Interviewer: An exposed phenylalanine sits beside a run of acidic residues on our target, an archaeal Activator of Hsp90 ATPase homologue 1/2-like C-terminal domain-containing protein.

The target reads: MKTIKQKVDFNCNCNDLYNYLINPRKLSKIIGGKVTNTQKVGGKFSAYDGYIFGEIIELDPGKKIVLKWACQDFPDKQFSTVNIIFKGKTPKTCEIDFTHDDVPDELFEDLSLGWNEFYWDPIKDYLQDLMWK

The starting 70-residue minibinder reads: QLLFDPELTEKERRAVVRQLFAQYGGDFRQNYIAYRRGRPIPDETLETFDRQAAPIVREVLAEREARERQ

Predicted complex (target, then binder):
């Protein structure tokens, strides 16, 4: 088991970034796949048409999201833990401290690249489009 | 070939890929990830990429031209 750690900066405030990640209608538009999210602790979420799925463990609006997380490439009934901490650097910017624990060794590189390719970069593209409109 | 056209910016390529995900679902996603990771994929899959991407790439480039004319 391995841990992915990433620090990522975004050109929006932390409340907006939190909402982009938790609101299924907004995230689906940003990443291009179907997203479901009950937005409640103990509730379920999915992304990319069910390829990603899991349970919401903790929500602190604008500050923290903790997920029990898996994808279809995981060993049967095995889960990992995603922890996203939002840190406001300025009123208009937000940094996340992203930690993904208990990642199967064979998936570590693919998931590390996948977070940037399928989540962070699409969010940055979306924010750039808002800035130029 | 079209999906990886060097005239597309990386942001434009991501926009094309997002539309392909929305339109073709998990089959496209799995093949795209395999290709991006350097895994072997059949030649007919690459041809399928070009066929599926062609109209979307044209739209993206047309939108770029429209912005540049303003």
């Amino acid at each position: 088991m391995k841990t992915i750690k990433q620090k990522v900066d975004f050109n929006c405030n932390c409340n907006d970034l939190y909402n982009y990640l938790i609101n299924p209608r907004k995230l689906s538009k940003i990443i291009g796949g179907k997203v479901t999210n009950t937005q409640k602790v103990g509730g379920k979420f999915s992304a990319y048409d069910g390829y990603i799925f899991g349970e919401i463990i903790e929500l602190d609006p604008g500050k923290k999201i903790v997920l029990k997380w898996a994808c279809q490439d995981f060993p049967d009934k095995q889960f990992s833990t995603v922890n996203i901490i939002f840190k406001g650097k300025t009123p208009k910017t937000c940094e996340i401290d992203f930690t993904h624990d208990d990642v199967p060794d064979e998936l570590f590189e693919d998931l590390s690249l996948g977070w940037n390719e399928f989540y962070w970069d699409p969010i940055k593209d979306y924010l750039q489009d808002l800035m130029w409109k | 070939q079209l999906l990886f056209d060097p005239e597309l910016t990386e942001k434009e390529r991501r926009a094309v890929v997002r539309q392909l995900f929305a339109q073709y679902g998990g089959d496209f996603r799995q093949n795209y990830i395999a290709y991006r990771r350097g895994r072997p994929i059949p030649d007919e899959t690459l041809e399928t990429f070009d066929r599926q991407a062609a109209p979307i790439v044209r739209e993206v480039l047309a939108e770029r031209e429209a912005r540049e004319r303003q």

How do they meet?

Designer: The binder's first helix lies against target Phe118, Asp125 and Asp129, and its second reaches Tyr48, Tyr51 and Asp110. However plausible, these structures and binding effects are computed, not measured. Each candidate is compared with the reference, the best design so far.

Interviewer: What is the verdict on Arg37→Val, in the binder's second helix?

Designer: Neutral, as predicted. Arginine forms salt bridges with target Asp110 and Glu117, while valine only grazes the surface. Those bridges seem dispensable, but the reference stays.

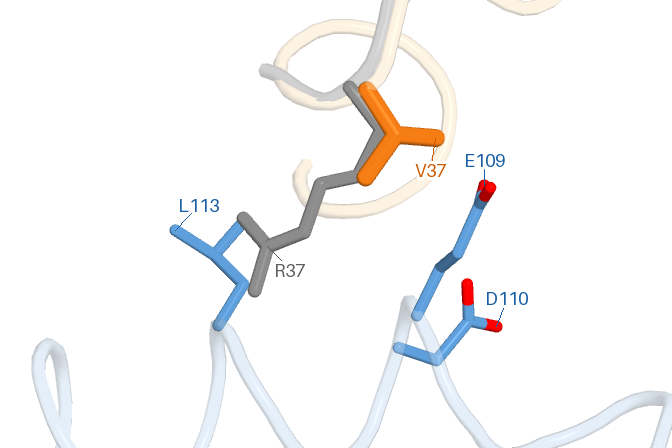
Arg37→Val near Glu109, Asp110 and Leu113, with the old side chain gray, the new orange and target residues blue. Each close-up shows one of several predicted models, with close polar atoms joined by dashes; a bond that most other predictions lack is treated as absent in the text.

Interviewer: Is Arg29→Tyr, in the same helix, an improvement?

Designer: Yes, a predicted improvement, and the new reference. Arginine packs against target Tyr48 and Tyr51. Tyrosine contacts Tyr51 and Phe118 and hydrogen-bonds to the Asp110 backbone. A ring probably suits this aromatic patch.

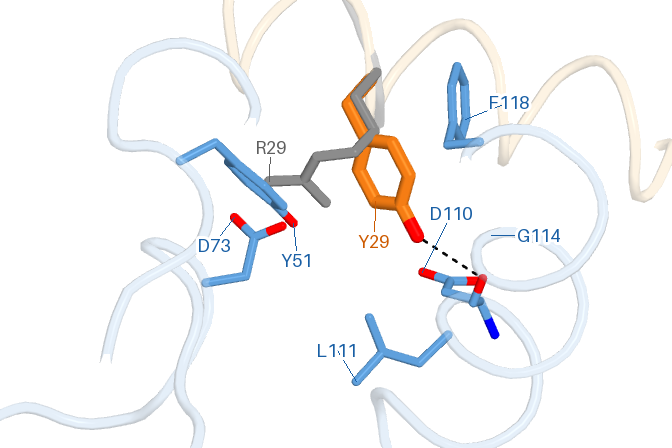
Arg29→Tyr with target Tyr51, Asp110 and Phe118.

Interviewer: With only Ile33→Arg, one turn along, would binding stay the same?

Designer: No, it is expected to decrease. Isoleucine rests on target Asp110 and Leu113. Arginine bridges to Asp110 but leaves Leu113, and contacts elsewhere disappear, perhaps outweighing the charge pair.

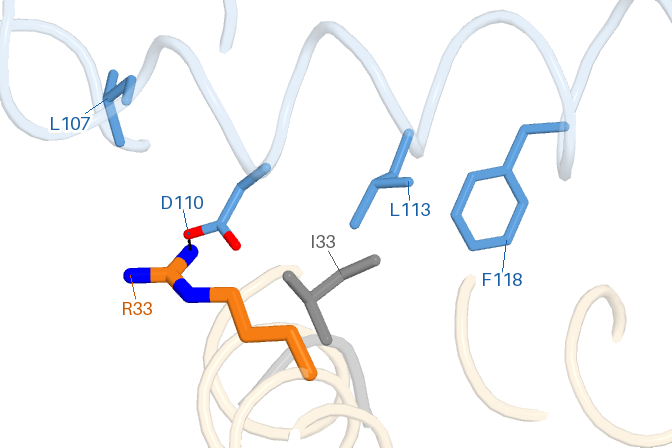
Ile33→Arg with target Asp110 and Leu113.

Interviewer: Should Arg37→Tyr go into affinity maturation?

Designer: No, it is predicted to undermine binding. Arginine here pairs with target Glu109 and Asp110, whereas tyrosine takes over binder Ile33's contact with Leu113. Since valine is tolerated, bulk is a likelier problem than lost charge.

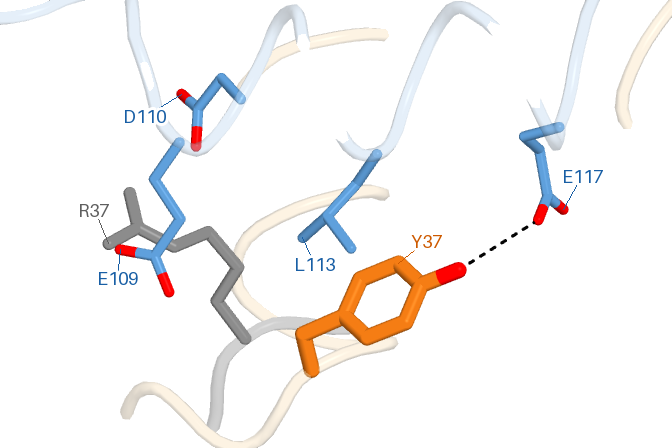
Arg37→Tyr with target Glu109, Asp110 and Leu113.

Interviewer: Gain, loss or neutral for Lys11→Asn with Phe21→Met, both in the first helix?

Designer: A computed loss. Methionine keeps phenylalanine's contacts with target Tyr48, Tyr51 and Phe118, but short, uncharged asparagine gives up lysine's salt bridge to Asp129. That suggests position 11, though neither substitution is isolated.

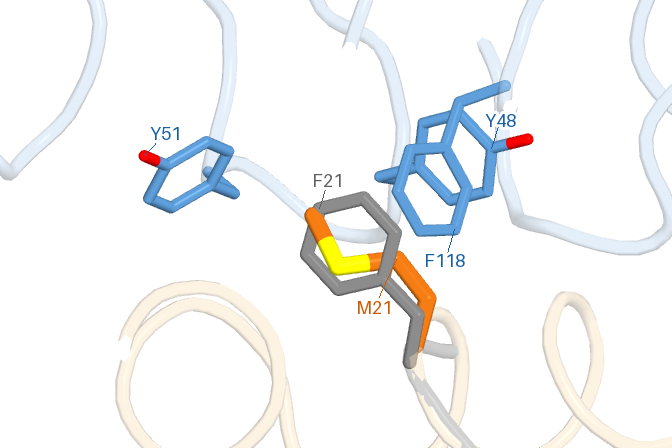
Phe21→Met with target Tyr48, Tyr51 and Phe118.

Interviewer: Your verdict on Phe21→Leu together with Ile33→Arg?

Designer: Beneficial in the prediction, so both enter the reference. The pose shifts, and leucine touches target Gly32 and Tyr48, leaving Tyr51 and Phe118. Binder Arg33 now contacts both vacated rings and bridges to Asp73 and Asp110. As arginine alone fares worse, the smaller leucine may be making room for it.

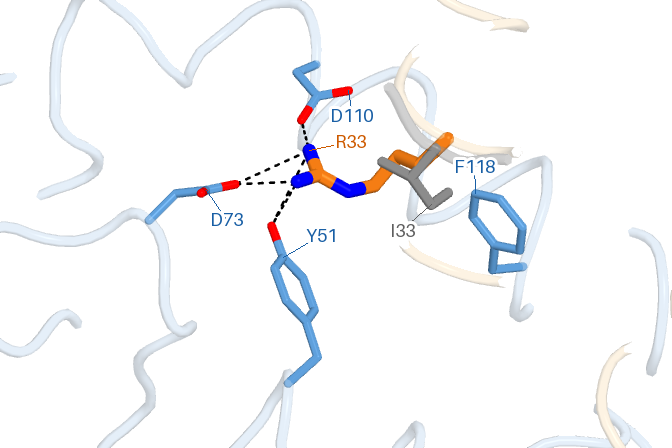
Ile33→Arg with target Tyr51, Asp73, Asp110 and Phe118.

Interviewer: Does Tyr29→Phe with Tyr32→Lys, in the second helix, improve on that?

Designer: No, it is a large predicted step backward, with no reliable binding arrangement. In the reference both tyrosines touch target Phe118, and Tyr29 also meets Tyr48 and Tyr51. Losing a hydroxyl or trading a ring for a charge could each be responsible.

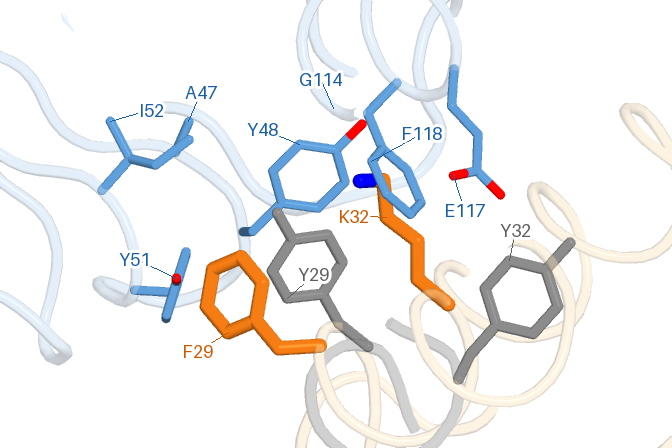
Tyr29→Phe and Tyr32→Lys, laid onto the earlier pose, with target Tyr48, Tyr51 and Phe118.

Interviewer: Would Gln30→Asn alone, in that helix, leave binding unchanged?

Designer: Yes, about the same in the model, so Gln30 stays. Glutamine packs against target Tyr51 and hydrogen-bonds to Gln72, while the shorter asparagine just brushes Tyr51. Those contacts apparently contribute little.

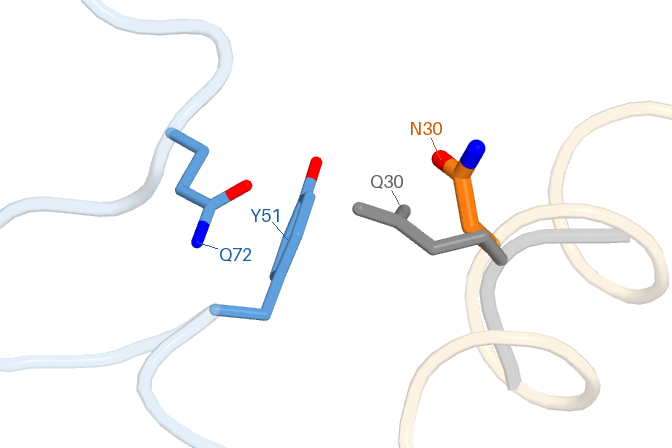
Gln30→Asn with target Tyr51 and Gln72.

Interviewer: Is Lys11→Ser with Gln30→Ile worth taking into maturation?

Designer: No, predicted binding falls sharply and the pose moves. Serine loses lysine's bonds to target Gln128 and Asp129, and isoleucine finds no lasting partner. The tolerance for asparagine at 30 points toward the missing lysine, without clearing isoleucine.

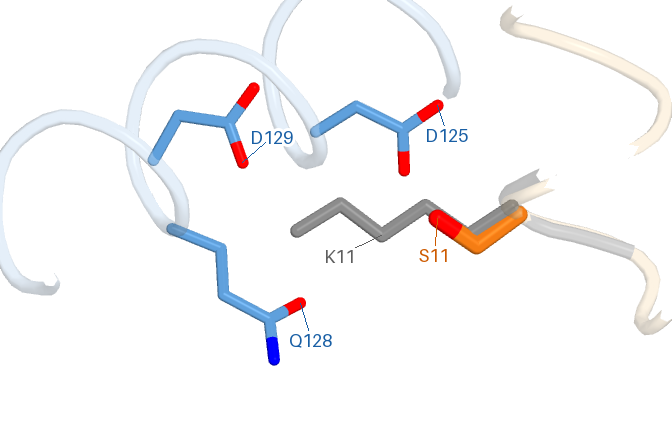
Lys11→Ser with target Asp125, Gln128 and Asp129.

Interviewer: How would you label Lys11→Leu with Leu21→Tyr?

Designer: A large predicted loss, without a trustworthy pose. Leucine cannot replace lysine's charge beside target Asp129, and tyrosine may crowd the spot Leu21 occupies by Gly32 and Tyr48. Their effects cannot be separated.

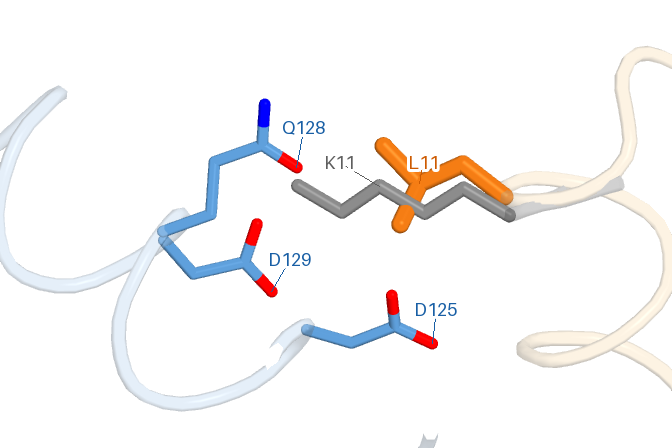
Lys11→Leu, laid onto the earlier pose, with target Asp125, Gln128 and Asp129.

Interviewer: And the verdict on Arg37→Ala?

Designer: Beneficial, as modelled, and it joins the reference. Alanine gives up the bridges to target Asp110 and Glu117 and simply rests on Asp110. Binder Arg13 picks up Glu117, Leu21 reaches Phe118, and Tyr29 reaches Ile52. With valine neutral and tyrosine worse in earlier references, a small side chain plausibly lets the helices settle better.

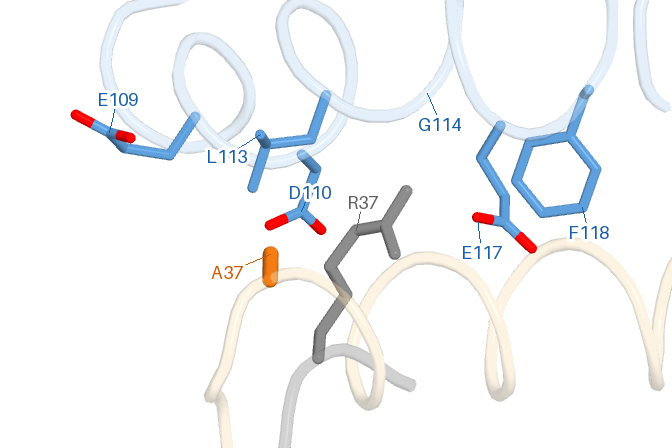
Arg37→Ala with target Asp110, Leu113 and Glu117.

Interviewer: Is Glu7→Leu, in the binder's opening loop, an improvement?

Designer: No, it is predicted to be on par, and Glu7 stays. Neither side chain keeps contact with the target, which probably explains the indifference.

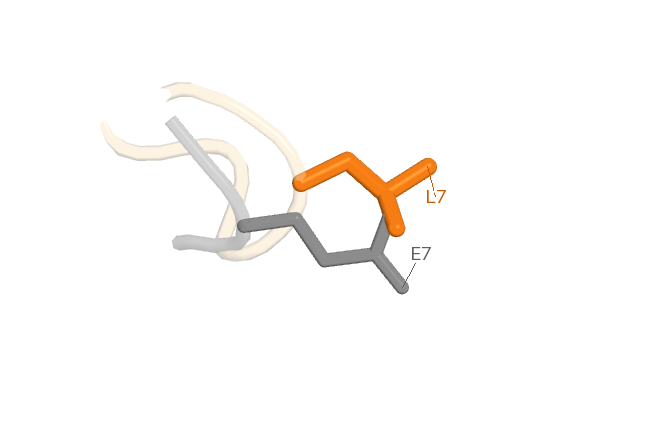
Glu7→Leu, with no target residue close enough to draw.

Interviewer: If Phe4→Leu, in that loop, were the only difference, would binding hold?

Designer: Yes, it is expected to stay level. Both residues lie away from the interface, and the reference keeps Phe4.

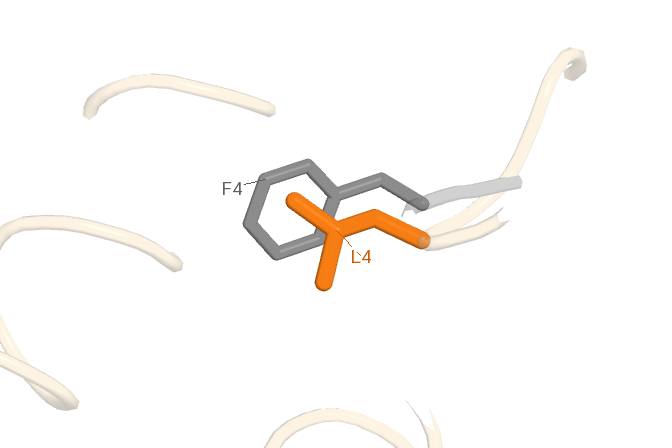
Phe4→Leu, with no target residue near enough to show.

Interviewer: Should Val17→Gly, in the first helix, go forward?

Designer: No, it is predicted to weaken binding greatly. Both residues scarcely touch target Phe118, so direct contact doesn't explain it. Glycine may loosen the helix: the pose shifts, and binder Tyr29 loses target Tyr48 and Ile52.

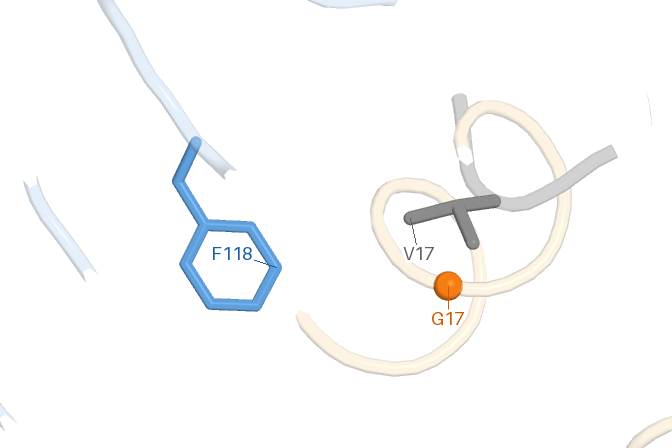
Val17→Gly with target Phe118.

Interviewer: Gain, loss or neutral for Gln30→His?

Designer: Neutral by prediction, so it is not kept. Histidine preserves the packing and hydrogen bond that glutamine now makes with target Tyr51, and adds a contact with Asp73. The position seems to accept various polar residues.

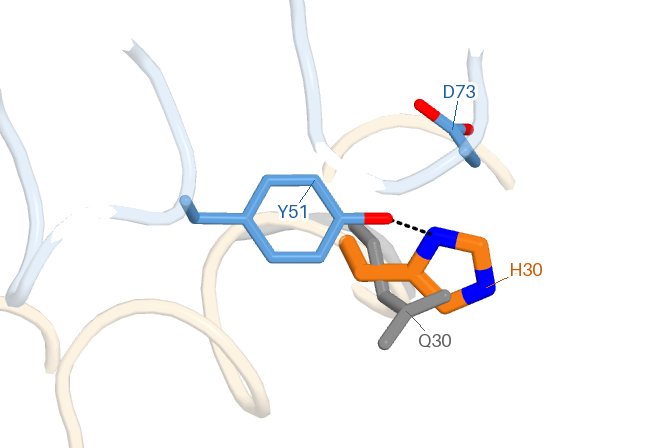
Gln30→His with target Tyr51 and Asp73.

Interviewer: What is the verdict on restoring the starting residue, Leu21→Phe?

Designer: Strongly detrimental in the model. Phenylalanine adds target Tyr51 to leucine's Tyr48 and Phe118 contacts, but the pose shifts, breaking the bonds from binder Lys11 to Gln128 and Arg13 to Glu117. This isolates leucine's value in the present reference, where a ring probably takes too much space.

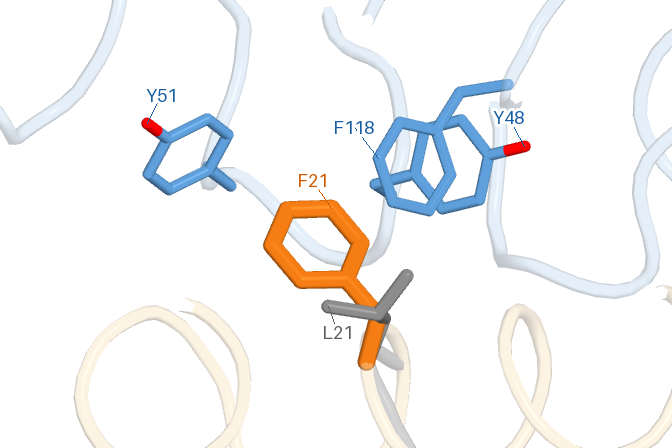
Leu21→Phe with target Tyr48, Tyr51 and Phe118.

Interviewer: Is Lys11→Met an improvement?

Designer: No, a major predicted setback. Methionine still packs against target Asp125, but loses the Gln128 hydrogen bond and Asp129 salt bridge, and the binder shifts. Similar length is not enough, so the charged tip appears to matter, consistent with the other candidates lacking this lysine.

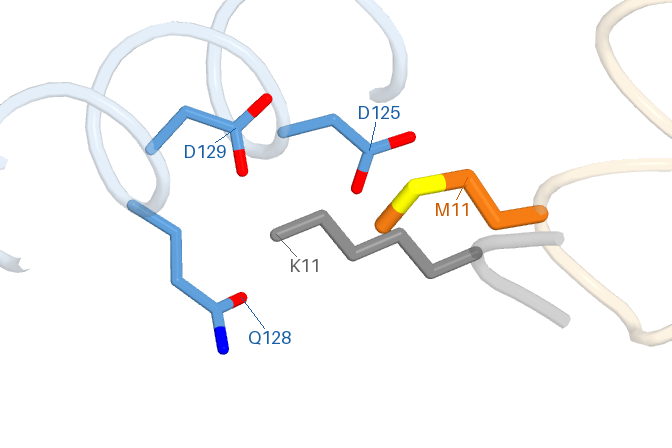
Lys11→Met with target Asp125, Gln128 and Asp129.

Interviewer: Which design comes out best overall?

Designer: The one carrying Phe21→Leu, Arg29→Tyr, Ile33→Arg and Arg37→Ala. It is predicted to bind far better than the start, with a confidently modelled interface.

Its sequence is: QLLFDPELTEKERRAVVRQLLAQYGGDFYQNYRAYRAGRPIPDETLETFDRQAAPIVREVLAEREARERQ

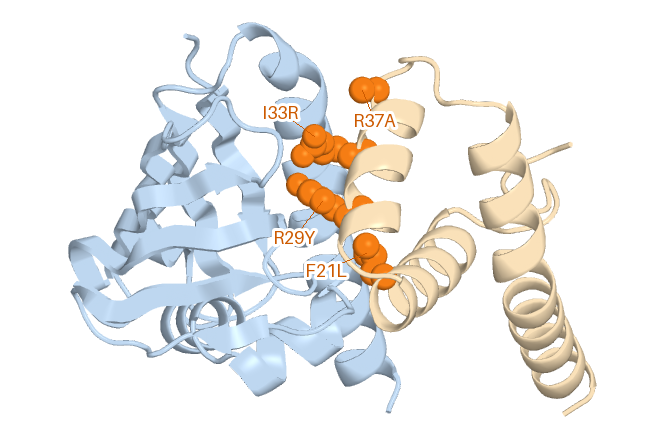
The final complex, with the target pale blue, the binder pale orange and the substituted side chains as orange spheres.

Interviewer: So what does this target want from a binder?

Designer: The predictions favor hydrophobic packing flanked by well-placed positive charges. Target Tyr48, Tyr51 and Phe118 form the center, covered by a modest aliphatic side chain at binder position 21 and tyrosines at 29 and 32, although Tyr32 is never varied alone.

Around that center, binder Lys11 should reach target Gln128 and Asp129, and Arg33 suits Asp73 when accompanied by Leu21. Binder Arg13 and Arg36 pair with target Glu117, Arg14 with Asp125, and Arg39 with Asp110, though their individual worth is untested. Position 37 does best small, position 30 tolerates the polar residues tried, and loop positions 4 and 7 seem to matter little.

The predictions argue against an uncharged residue at 11, glycine at 17, tyrosine at 37, and a ring at 21 once Arg33 is present. An extra contact or salt bridge appears to help only when the rest of the interface still fits.